# Redesigning a helical minibinder against a YdhG-like domain protein

Target, a YdhG-like domain-containing protein from Flavobacteriales: MNLESVIEKRGEHCAEELRFTRNLILSSHLGINESIKYGLPFFSLKRIMAYMDVQKGKPIVAFMNGTKFGELSKELDFTGRKRVGHFSLANLNEKRHEILCALIDVAIEYDLGNH
Starting binder, a 67-residue minibinder: MTIQEFIREQVREIPPEKRKIIPRANGLAARKLGRLSVDADDLYRALEELAAGDPELLAIIRRVYRQ

In silico complex, binder last:
């Protein structure tokens, strides 16, 4: 199963957002590996750092250690979760694109650090 | 070449300290197009624009694109 299969099953109407975000994640570090777990696209370096999903028809990226991102943690939704933070991929304007890139960067830094 | 293949080769070839040009170029391409569906040609043109003042980086970008 690959990203295209996940898009077909979960939200072809979100396809552009999911593909764009996948490309951003993969462009941010050579060592990032993509895999499918629980029918969702997961991204890992030393550990799983993020996954993508479609929830209530809306695309999201989830950061496994989102509470650990300092001030950037404020950009994430932790409702019902202790550590995993969601970032909406809806309406990715220039500012939200910059925030998303910053979140990806700090997630990589966290993964590569001692924890 | 698909955009994923192009991205992977650019990440491999661009020095780590300059690699952030790639996500920046994705954003620039999307803004110019008014949509998120960016292909390898779109990304290339954005990379070329962002690298205009760096001949060595530009040479890498062009070499990868023309493989």
């Amino acid at each position: 199963m690959n990203l295209e299969s996940v898009i077909e099953k979960r939200g072809e109407h979100c396809a552009e957002e999911l593909r764009f975000t996948r490309n951003l994640i993969l462009s941010s570090h050579l060592g990032i590996n993509e895999s499918i777990k629980y029918g969702l696209p997961f991204f890992s370096l030393k550990r799983i750092m993020a996954y993508m999903d479609v929830q209530k028809g809306k695309p999201i990226v989830a950061f496994m250690n989102g509470t650990k991102f300092g001030e950037l943690s404020k950009e994430l939704d932790f409702t019902g979760r202790k550590r995993v933070g969601h970032f909406s991929l809806a309406n990715l304007n220039e500012k939200r694109h910059e925030i998303l890139c910053a979140l990806i960067d700090v997630a990589i830094e966290y993964d590569l650090g001692n924890h | 070449m698909t955009i994923q293949e192009f991205i992977r080769e650019q990440v491999r070839e661009i020095p780590p300290e300059k690699r952030k040009i790639i996500p920046r170029a994705n954003g620039l391409a999307a803004r110019k197009l008014g949509r998120l569906s960016v292909d390898a040609d779109d990304l290339y043109r954005a990379l070329e624009e962002l690298a205009a003042g760096d001949p060595e980086l530009l040479a890498i970008i062009r070499r990868v694109y023309r493989q």

The site is mostly helical. The target offers Glu16, Glu17, Phe20, Arg22, Asn23, Leu24, Leu26, Ser27 and Ser28 from one stretch, Glu94, His97, Cys101, Ile104 and Asp105 from another, and Leu30 and Leu92 in loops. The binder meets it with helix 1 (Gln4, Ile7, Val11), helix 2 (Lys20 to Arg31) and the loop after it (Leu36, Ser37).

All structures and effects here come from a prediction model, not from measurements, and real binding may differ. Each mutant is compared with the parent sequence, meaning the best design so far.

## 1. Ile3 to Ala, Gly27 to Leu, Arg35 to Asn

Once Ile3 to Ala, Gly27 to Leu and Arg35 to Asn are introduced, the binder becomes a much weaker binder, according to the prediction. The parent sequence stays as it is. All three residues sit at the edge of the interface: Ile3 near the target's Asn23, Gly27 near Phe20 and His97, Arg35 near Glu16. The model can't place the mutant reliably, so there are no new contacts to read. Leucine is far bulkier than glycine and may crowd helix 2 against the target, but the three replacements can't be separated.

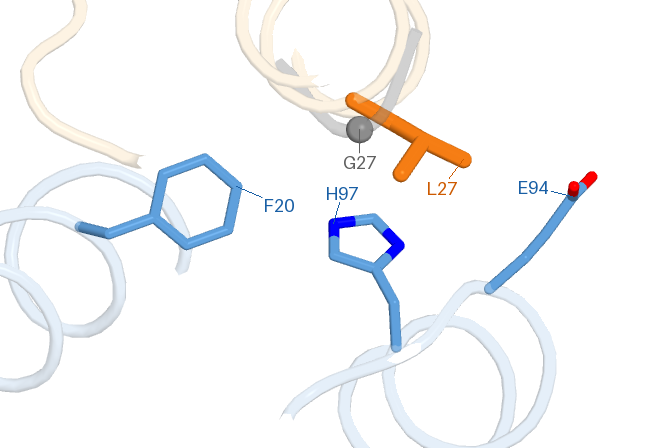
Close-up of Gly27 to Leu, with the old side chain in gray, the new one in orange and target residues Phe20, Glu94 and His97 in blue. In every panel, a dashed line is a polar contact in that particular model; the text counts only contacts that most of the models share.

## 2. Pro23 to Arg

Let's talk about Pro23 to Arg, in the middle of helix 2. It is predicted to help binding to the target, and Arg23 joins the parent sequence. Pro23 offers only a backbone hydrogen bond to the target's His97. In its place, the Arg23 side chain packs against Leu24 and Cys101, hydrogen-bonds to Ser28 and to the backbone of Cys101, and forms a salt bridge with Asp105. The binder's Ser37 also gains a hydrogen bond to Glu16. A likely reason is that a long, positively charged side chain suits a spot beside an aspartate.

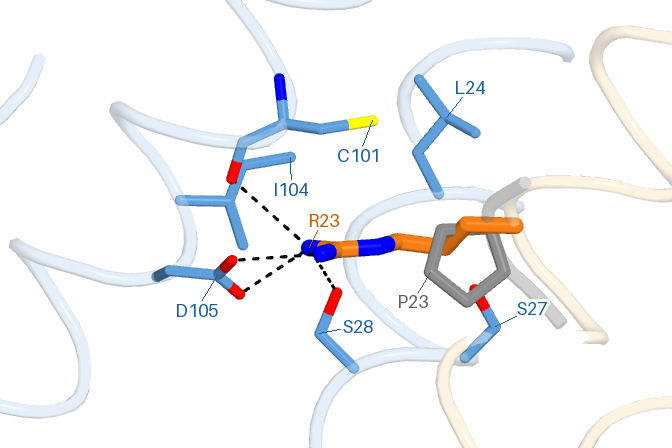
Close-up of Pro23 to Arg, with target residues Leu24, Ser27, Ser28, Cys101, Ile104 and Asp105.

## 3. Ile7 to Met, Val11 to Ile, Arg12 to Met

Should the binder carry Ile7 to Met, Val11 to Ile and Arg12 to Met, all on helix 1, its predicted affinity for the target will fall sharply. The parent sequence is kept. Yet the contacts look much the same: Met7 still packs on the target's Asn23 and Ser27, Ile11 still covers Ser27 and Leu30, and Met12 rests more firmly on Leu30 than Arg12 does. The one listed loss is the binder's Ile22 letting go of Ser27. That seems too little to explain so large a drop.

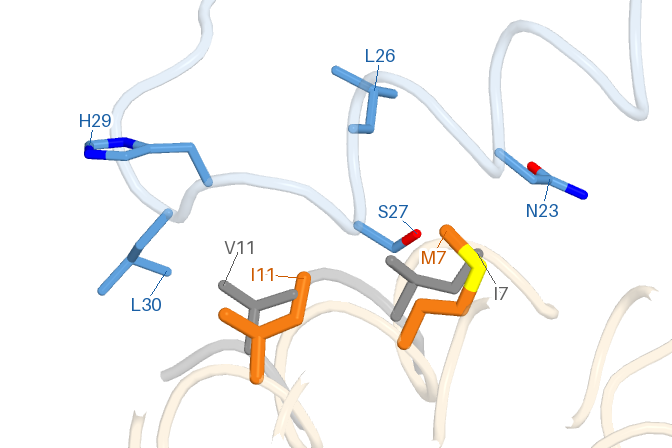
Close-up of Val11 to Ile and Ile7 to Met, with target residues Asn23, Leu26, Ser27, His29 and Leu30.

## 4. Ile7 to Ser, Arg23 to Val, Asn26 to Thr

Predicted affinity class for Ile7 to Ser, Arg23 to Val and Asn26 to Thr: badly compromised. The parent sequence is unchanged. Ser7 and Thr26 lose their hold on the target, where Ile7 covers Asn23 and Ser27 and Asn26 covers Phe20. Val23 packs on Phe20, Leu24 and Ser27 but gives up every polar contact of Arg23. The whole binder shifts, and Val11 and Ile22 come away from the site, while Ile3, Pro16 and Lys20 pick up new contacts. Small, polar Ser7 probably can't replace the greasy surface of isoleucine, though its share of the loss is unknown.

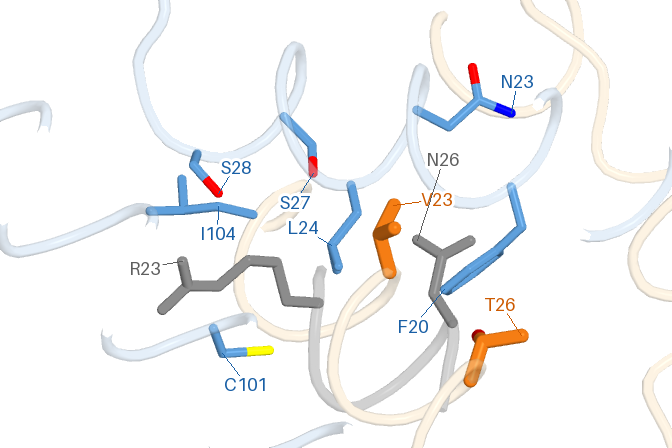
Close-up of Arg23 to Val and Asn26 to Thr, with target residues Phe20, Asn23, Leu24, Ser27, Ser28, Cys101 and Ile104.

## 5. Arg23 to Ala

Once Arg23 to Ala is introduced, the binder becomes neither a tighter nor a weaker binder, as far as the model can tell. With no gain, the parent sequence keeps Arg23. This is surprising on contacts alone: Ala23 drops the salt bridge with Asp105, the side-chain hydrogen bonds and the packing on Leu24 and Cys101, keeping just a backbone hydrogen bond to His97. Ser37 also loses its bond to Glu16. Perhaps part of the benefit of replacing Pro23 comes from removing a rigid proline from the helix, which either arginine or alanine would do.

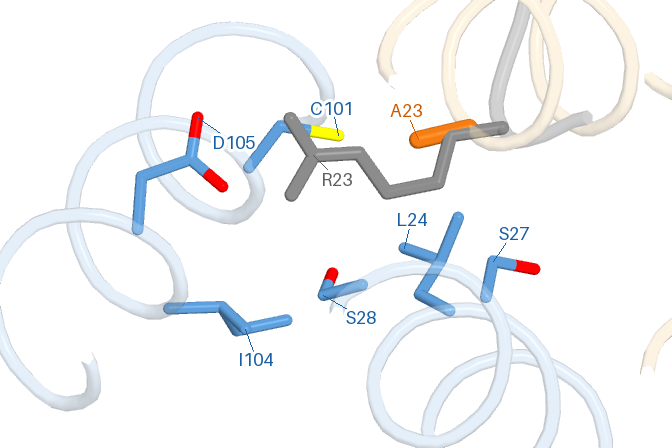
Close-up of Arg23 to Ala, with target residues Leu24, Ser27, Ser28, Cys101, Ile104 and Asp105.

## 6. Arg23 to Tyr, Arg35 to Met

Let's talk about Arg23 to Tyr and Arg35 to Met. Together they are predicted to hurt binding to the target badly, and the parent sequence stands. Arg23 is the residue reaching Asp105, Ser28 and Cys101; Arg35 only grazes Glu16. The mutant has no trustworthy pose. Lost charge at position 23 isn't enough of an explanation, since Ala23 lacks it too. The bulky aromatic ring may fit poorly, but Met35 could also be at fault.

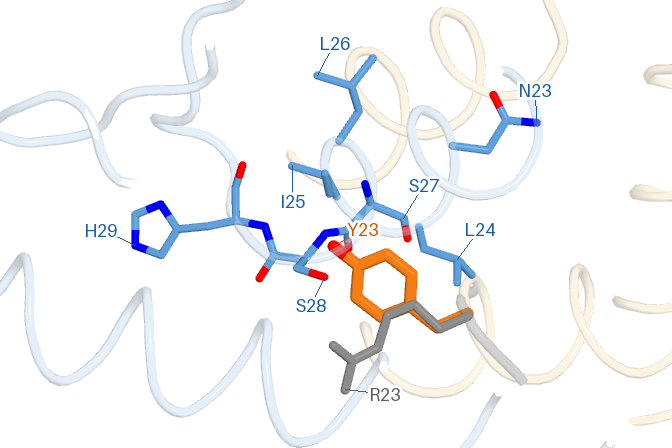
Close-up of Arg23 to Tyr, with the mutant laid onto the earlier design's pose and target residues Asn23, Leu24, Ile25, Leu26, Ser27, Ser28 and His29.

## 7. Arg19 to Lys, Gly27 to Ala, Arg31 to Thr

Should the binder carry Arg19 to Lys, Gly27 to Ala and Arg31 to Thr, its affinity for the target is expected to fall by a wide margin. The parent sequence remains. Arg19 lies at the fringe near the target's Ser27 and Leu30, Gly27 near Phe20 and His97, while Arg31 makes a salt bridge with Glu94. The model finds no dependable placement for the mutant. Threonine carries no charge to pair with Glu94, which plausibly contributes, though the other two replacements may matter as well.

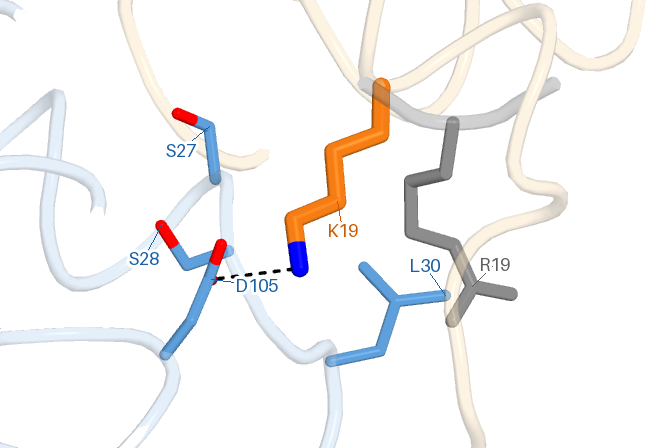
Close-up of Arg19 to Lys, with target residues Ser27, Ser28, Leu30 and Asp105.

## 8. Leu36 to Lys

Predicted affinity class for Leu36 to Lys: severely compromised. The parent sequence keeps Leu36. This loop residue packs on the target's Glu16, Glu17 and Phe20, and its backbone hydrogen-bonds to Glu16. With Lys36 the model no longer settles on a pose. As a single replacement, it puts the loss squarely on this position. Two nearby glutamates might seem to welcome a lysine, but the greasy contact with Phe20 probably matters more.

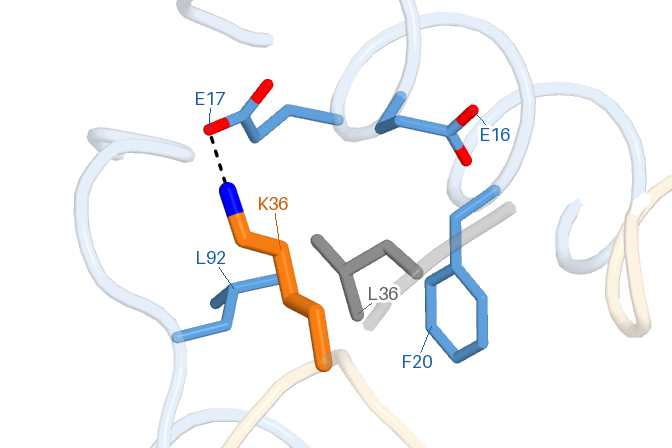
Close-up of Leu36 to Lys, with target residues Glu16, Glu17, Phe20 and Leu92.

## 9. Ile7 to Tyr, Arg23 to Tyr, Gly27 to His

Once Ile7 to Tyr, Arg23 to Tyr and Gly27 to His are introduced, the binder becomes a far weaker binder by prediction. Nothing is carried forward. Ile7 covers the target's Asn23 and Ser27, Arg23 reaches Asp105, and Gly27 sits close to Phe20 and His97. No reliable pose emerges for the mutant. Three ring-bearing side chains enter a packed interface at once, so crowding is a fair guess, but no one of them can be blamed.

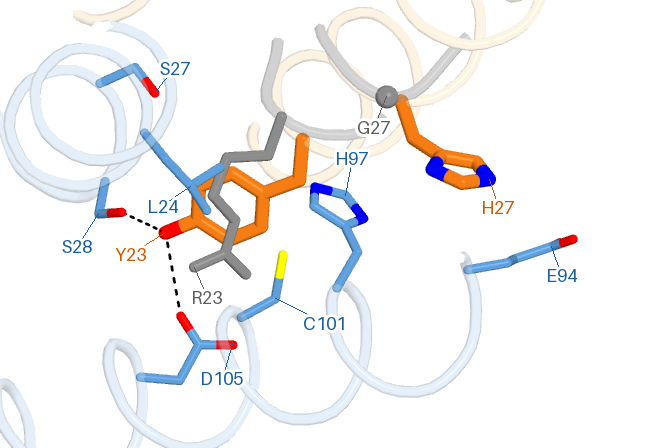
Close-up of Arg23 to Tyr and Gly27 to His, with target residues Leu24, Ser27, Ser28, Glu94, His97, Cys101 and Asp105.

## 10. Ile3 to Arg

Let's talk about Ile3 to Arg, near the start of helix 1. It is predicted to hurt binding to the target severely, so Ile3 stays in the parent sequence. Ile3 makes only marginal contact with the target's Asn23, whereas Arg3 packs on it properly. More contact, then, comes with a much poorer prediction, and the contacts don't say why.

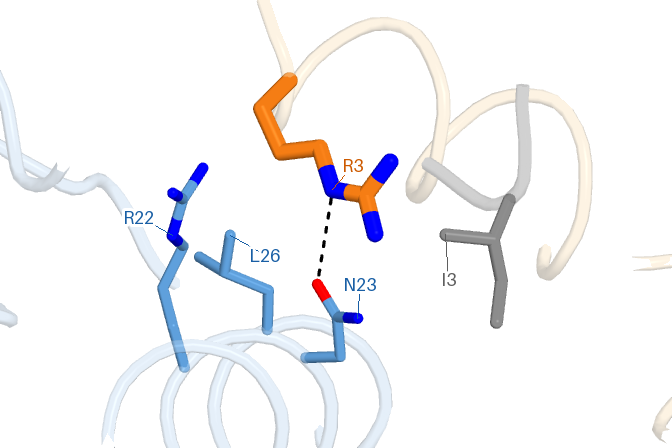
Close-up of Ile3 to Arg, with the old binder laid onto the new pose and target residues Arg22, Asn23 and Leu26.

## 11. Arg23 to Phe, Arg35 to Met, Leu36 to Asn

Should the binder carry Arg23 to Phe, Arg35 to Met and Leu36 to Asn, its modelled affinity for the target will drop steeply. The parent sequence is retained. The replacements touch the Arg23 contacts with Asp105, Ser28 and Cys101, the slight contact of Arg35 with Glu16, and the packing of Leu36 on Glu16, Glu17 and Phe20. The mutant can't be placed with confidence. Polar Asn36 is a likely contributor, in keeping with the result for Lys36, but the shares can't be divided.

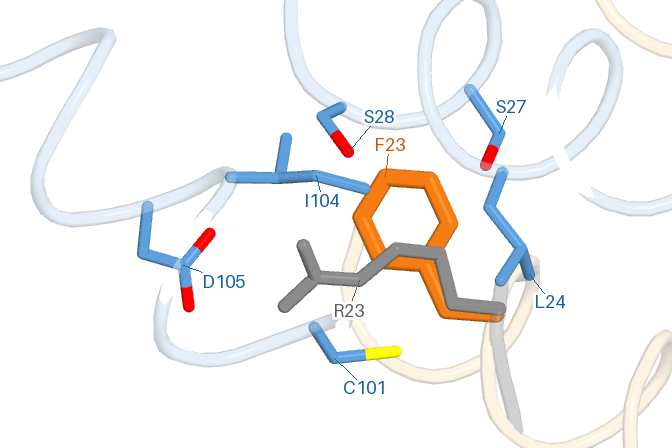
Close-up of Arg23 to Phe, with the mutant laid onto the earlier design's pose and target residues Leu24, Ser27, Ser28, Cys101, Ile104 and Asp105.

## 12. Arg23 to Met, Arg31 to Asn, Arg35 to Lys

Predicted affinity class for Arg23 to Met, Arg31 to Asn and Arg35 to Lys: heavily compromised. The parent sequence holds its place. Arg23 and Arg31 form salt bridges with the target's Asp105 and Glu94, and neither methionine nor asparagine carries a charge to replace them. Again the model gives no firm pose. Losing the Glu94 partner may well count here, as it may with Thr31, but neither mutant tests it alone.

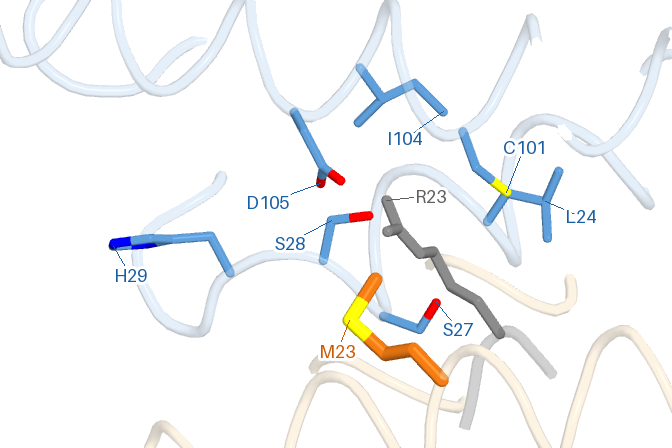
Close-up of Arg23 to Met, with the mutant laid onto the earlier design's pose and target residues Leu24, Ser27, Ser28, His29, Cys101, Ile104 and Asp105.

## 13. Asn26 to Leu, Arg62 to Glu

Once Asn26 to Leu and Arg62 to Glu are introduced, the binder becomes a tighter binder in the model's estimate. Both join the parent sequence. On helix 2, Asn26 packs only on the target's Phe20; Leu26 covers Phe20, Asn23 and Leu24. Position 62, on helix 4, touches nothing on the target before or after. Ser37 loses its hydrogen bond to Glu16. A greasy side chain plausibly suits a patch containing Phe20 and Leu24, though a contribution from Glu62 can't be excluded.

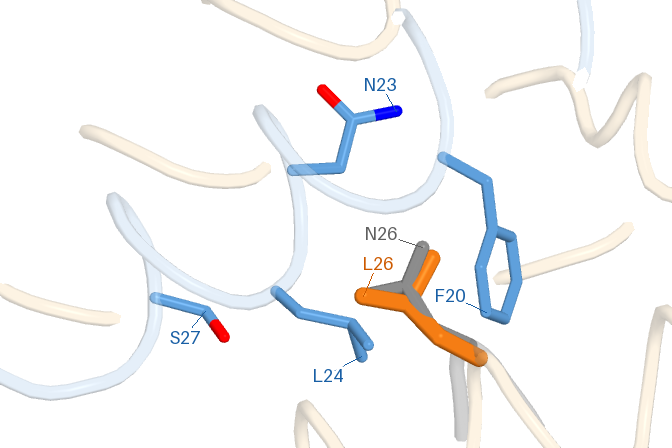
Close-up of Asn26 to Leu, with target residues Phe20, Asn23, Leu24 and Ser27.

## 14. Gln4 to Glu

Let's talk about Gln4 to Glu, on helix 1. It isn't predicted to change binding to the target noticeably, and the parent sequence keeps Gln4. Gln4 packs on the target's Arg22 and hydrogen-bonds to Asn23; Glu4 only skims both. The negative charge near Arg22 may offset what is lost, although no salt bridge appears.

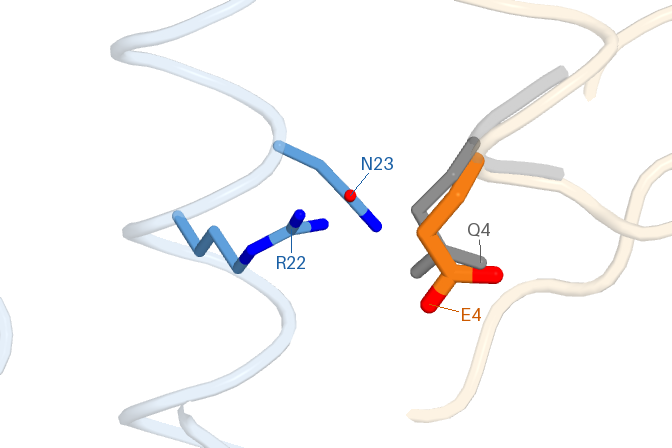
Close-up of Gln4 to Glu, with target residues Arg22 and Asn23.

## 15. Val11 to Tyr, Leu36 to Ile

Should the binder carry Val11 to Tyr and Leu36 to Ile, its affinity for the target is predicted to fall greatly. The parent sequence stays put. Tyr11 actually reaches more of the target than Val11: Ser28 and His29 as well as Ser27 and Leu30, plus a hydrogen bond to the backbone of Ser28. Ile36 keeps the packing of Leu36 but loses the backbone hydrogen bond to Glu16. That loss may matter, but the contacts as a whole don't account for the size of the fall.

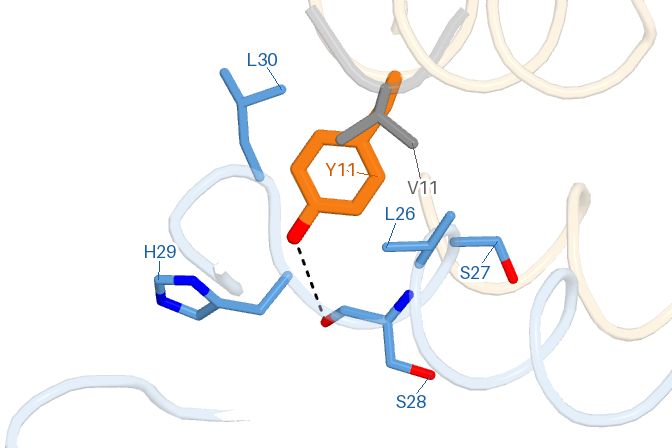
Close-up of Val11 to Tyr, with target residues Leu26, Ser27, Ser28, His29 and Leu30.

## 16. Gln4 to Glu, Gln10 to Leu, Glu48 to Arg

Predicted affinity class for Gln4 to Glu, Gln10 to Leu and Glu48 to Arg: improved. All three enter the parent sequence. Glu4 again only skims the target's Arg22 and Asn23, and Arg23 loses its hydrogen bond to the Cys101 backbone. Leu10 and Arg48 touch nothing on the target, as with the residues they replace. Since Gln4 to Glu alone leaves the prediction level, the gain probably depends on Leu10, Arg48 or the combination, by a route the contacts don't show.

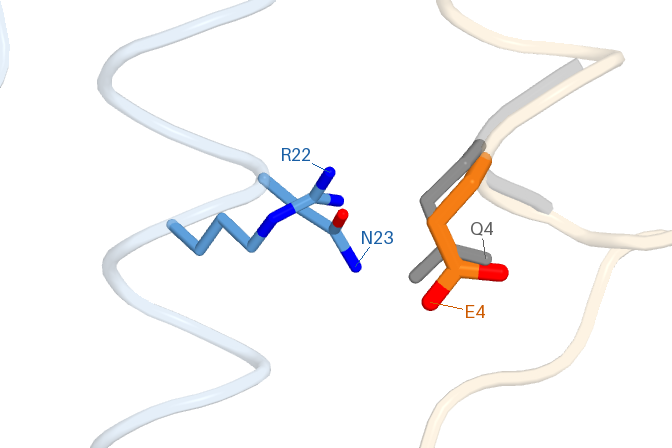
Close-up of Gln4 to Glu, with target residues Arg22 and Asn23.

## The best design and what this target wants

This last mutant is the best design overall, predicted to bind far better than the starting one. It carries Glu4, Leu10, Arg23, Leu26, Arg48 and Glu62.

Final binder: MTIEEFIRELVREIPPEKRKIIRRALGLAARKLGRLSVDADDLYRALRELAAGDPELLAIIERVYRQ

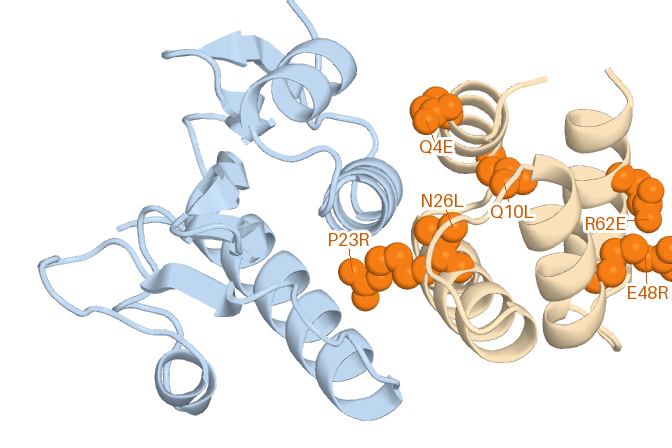
The whole final complex, with the target in pale blue, the binder in pale orange and the side chains that differ from the start as orange spheres.

The predictions favor a greasy strip flanked by positive charges. On helix 1, Ile7 and Val11 cover the target's Asn23, Ser27 and Leu30; every mutant altering them fares much worse, though always alongside other replacements. Ile3 is best left alone, since arginine there is costly by itself.

On helix 2, leucine at position 26 looks well suited to Phe20 and Leu24. Position 23 favors arginine or alanine over proline; tyrosine, phenylalanine, methionine and valine appear only in poor combinations. Lys20 and Arg31 pair with Asp105 and Glu94. Lys20 is never tested, and the case for keeping a positive charge at 31 is suggestive, not isolated. Gly27 is best kept small, with the caution that even alanine appears only in a poor combination.

In the loop, Leu36 is the clearest requirement: lysine alone ruins the prediction, and asparagine and isoleucine occur only in failing mutants. Above all, extra contacts aren't a reliable guide here, as Arg3 and Tyr11 show, and residues away from the interface may still matter.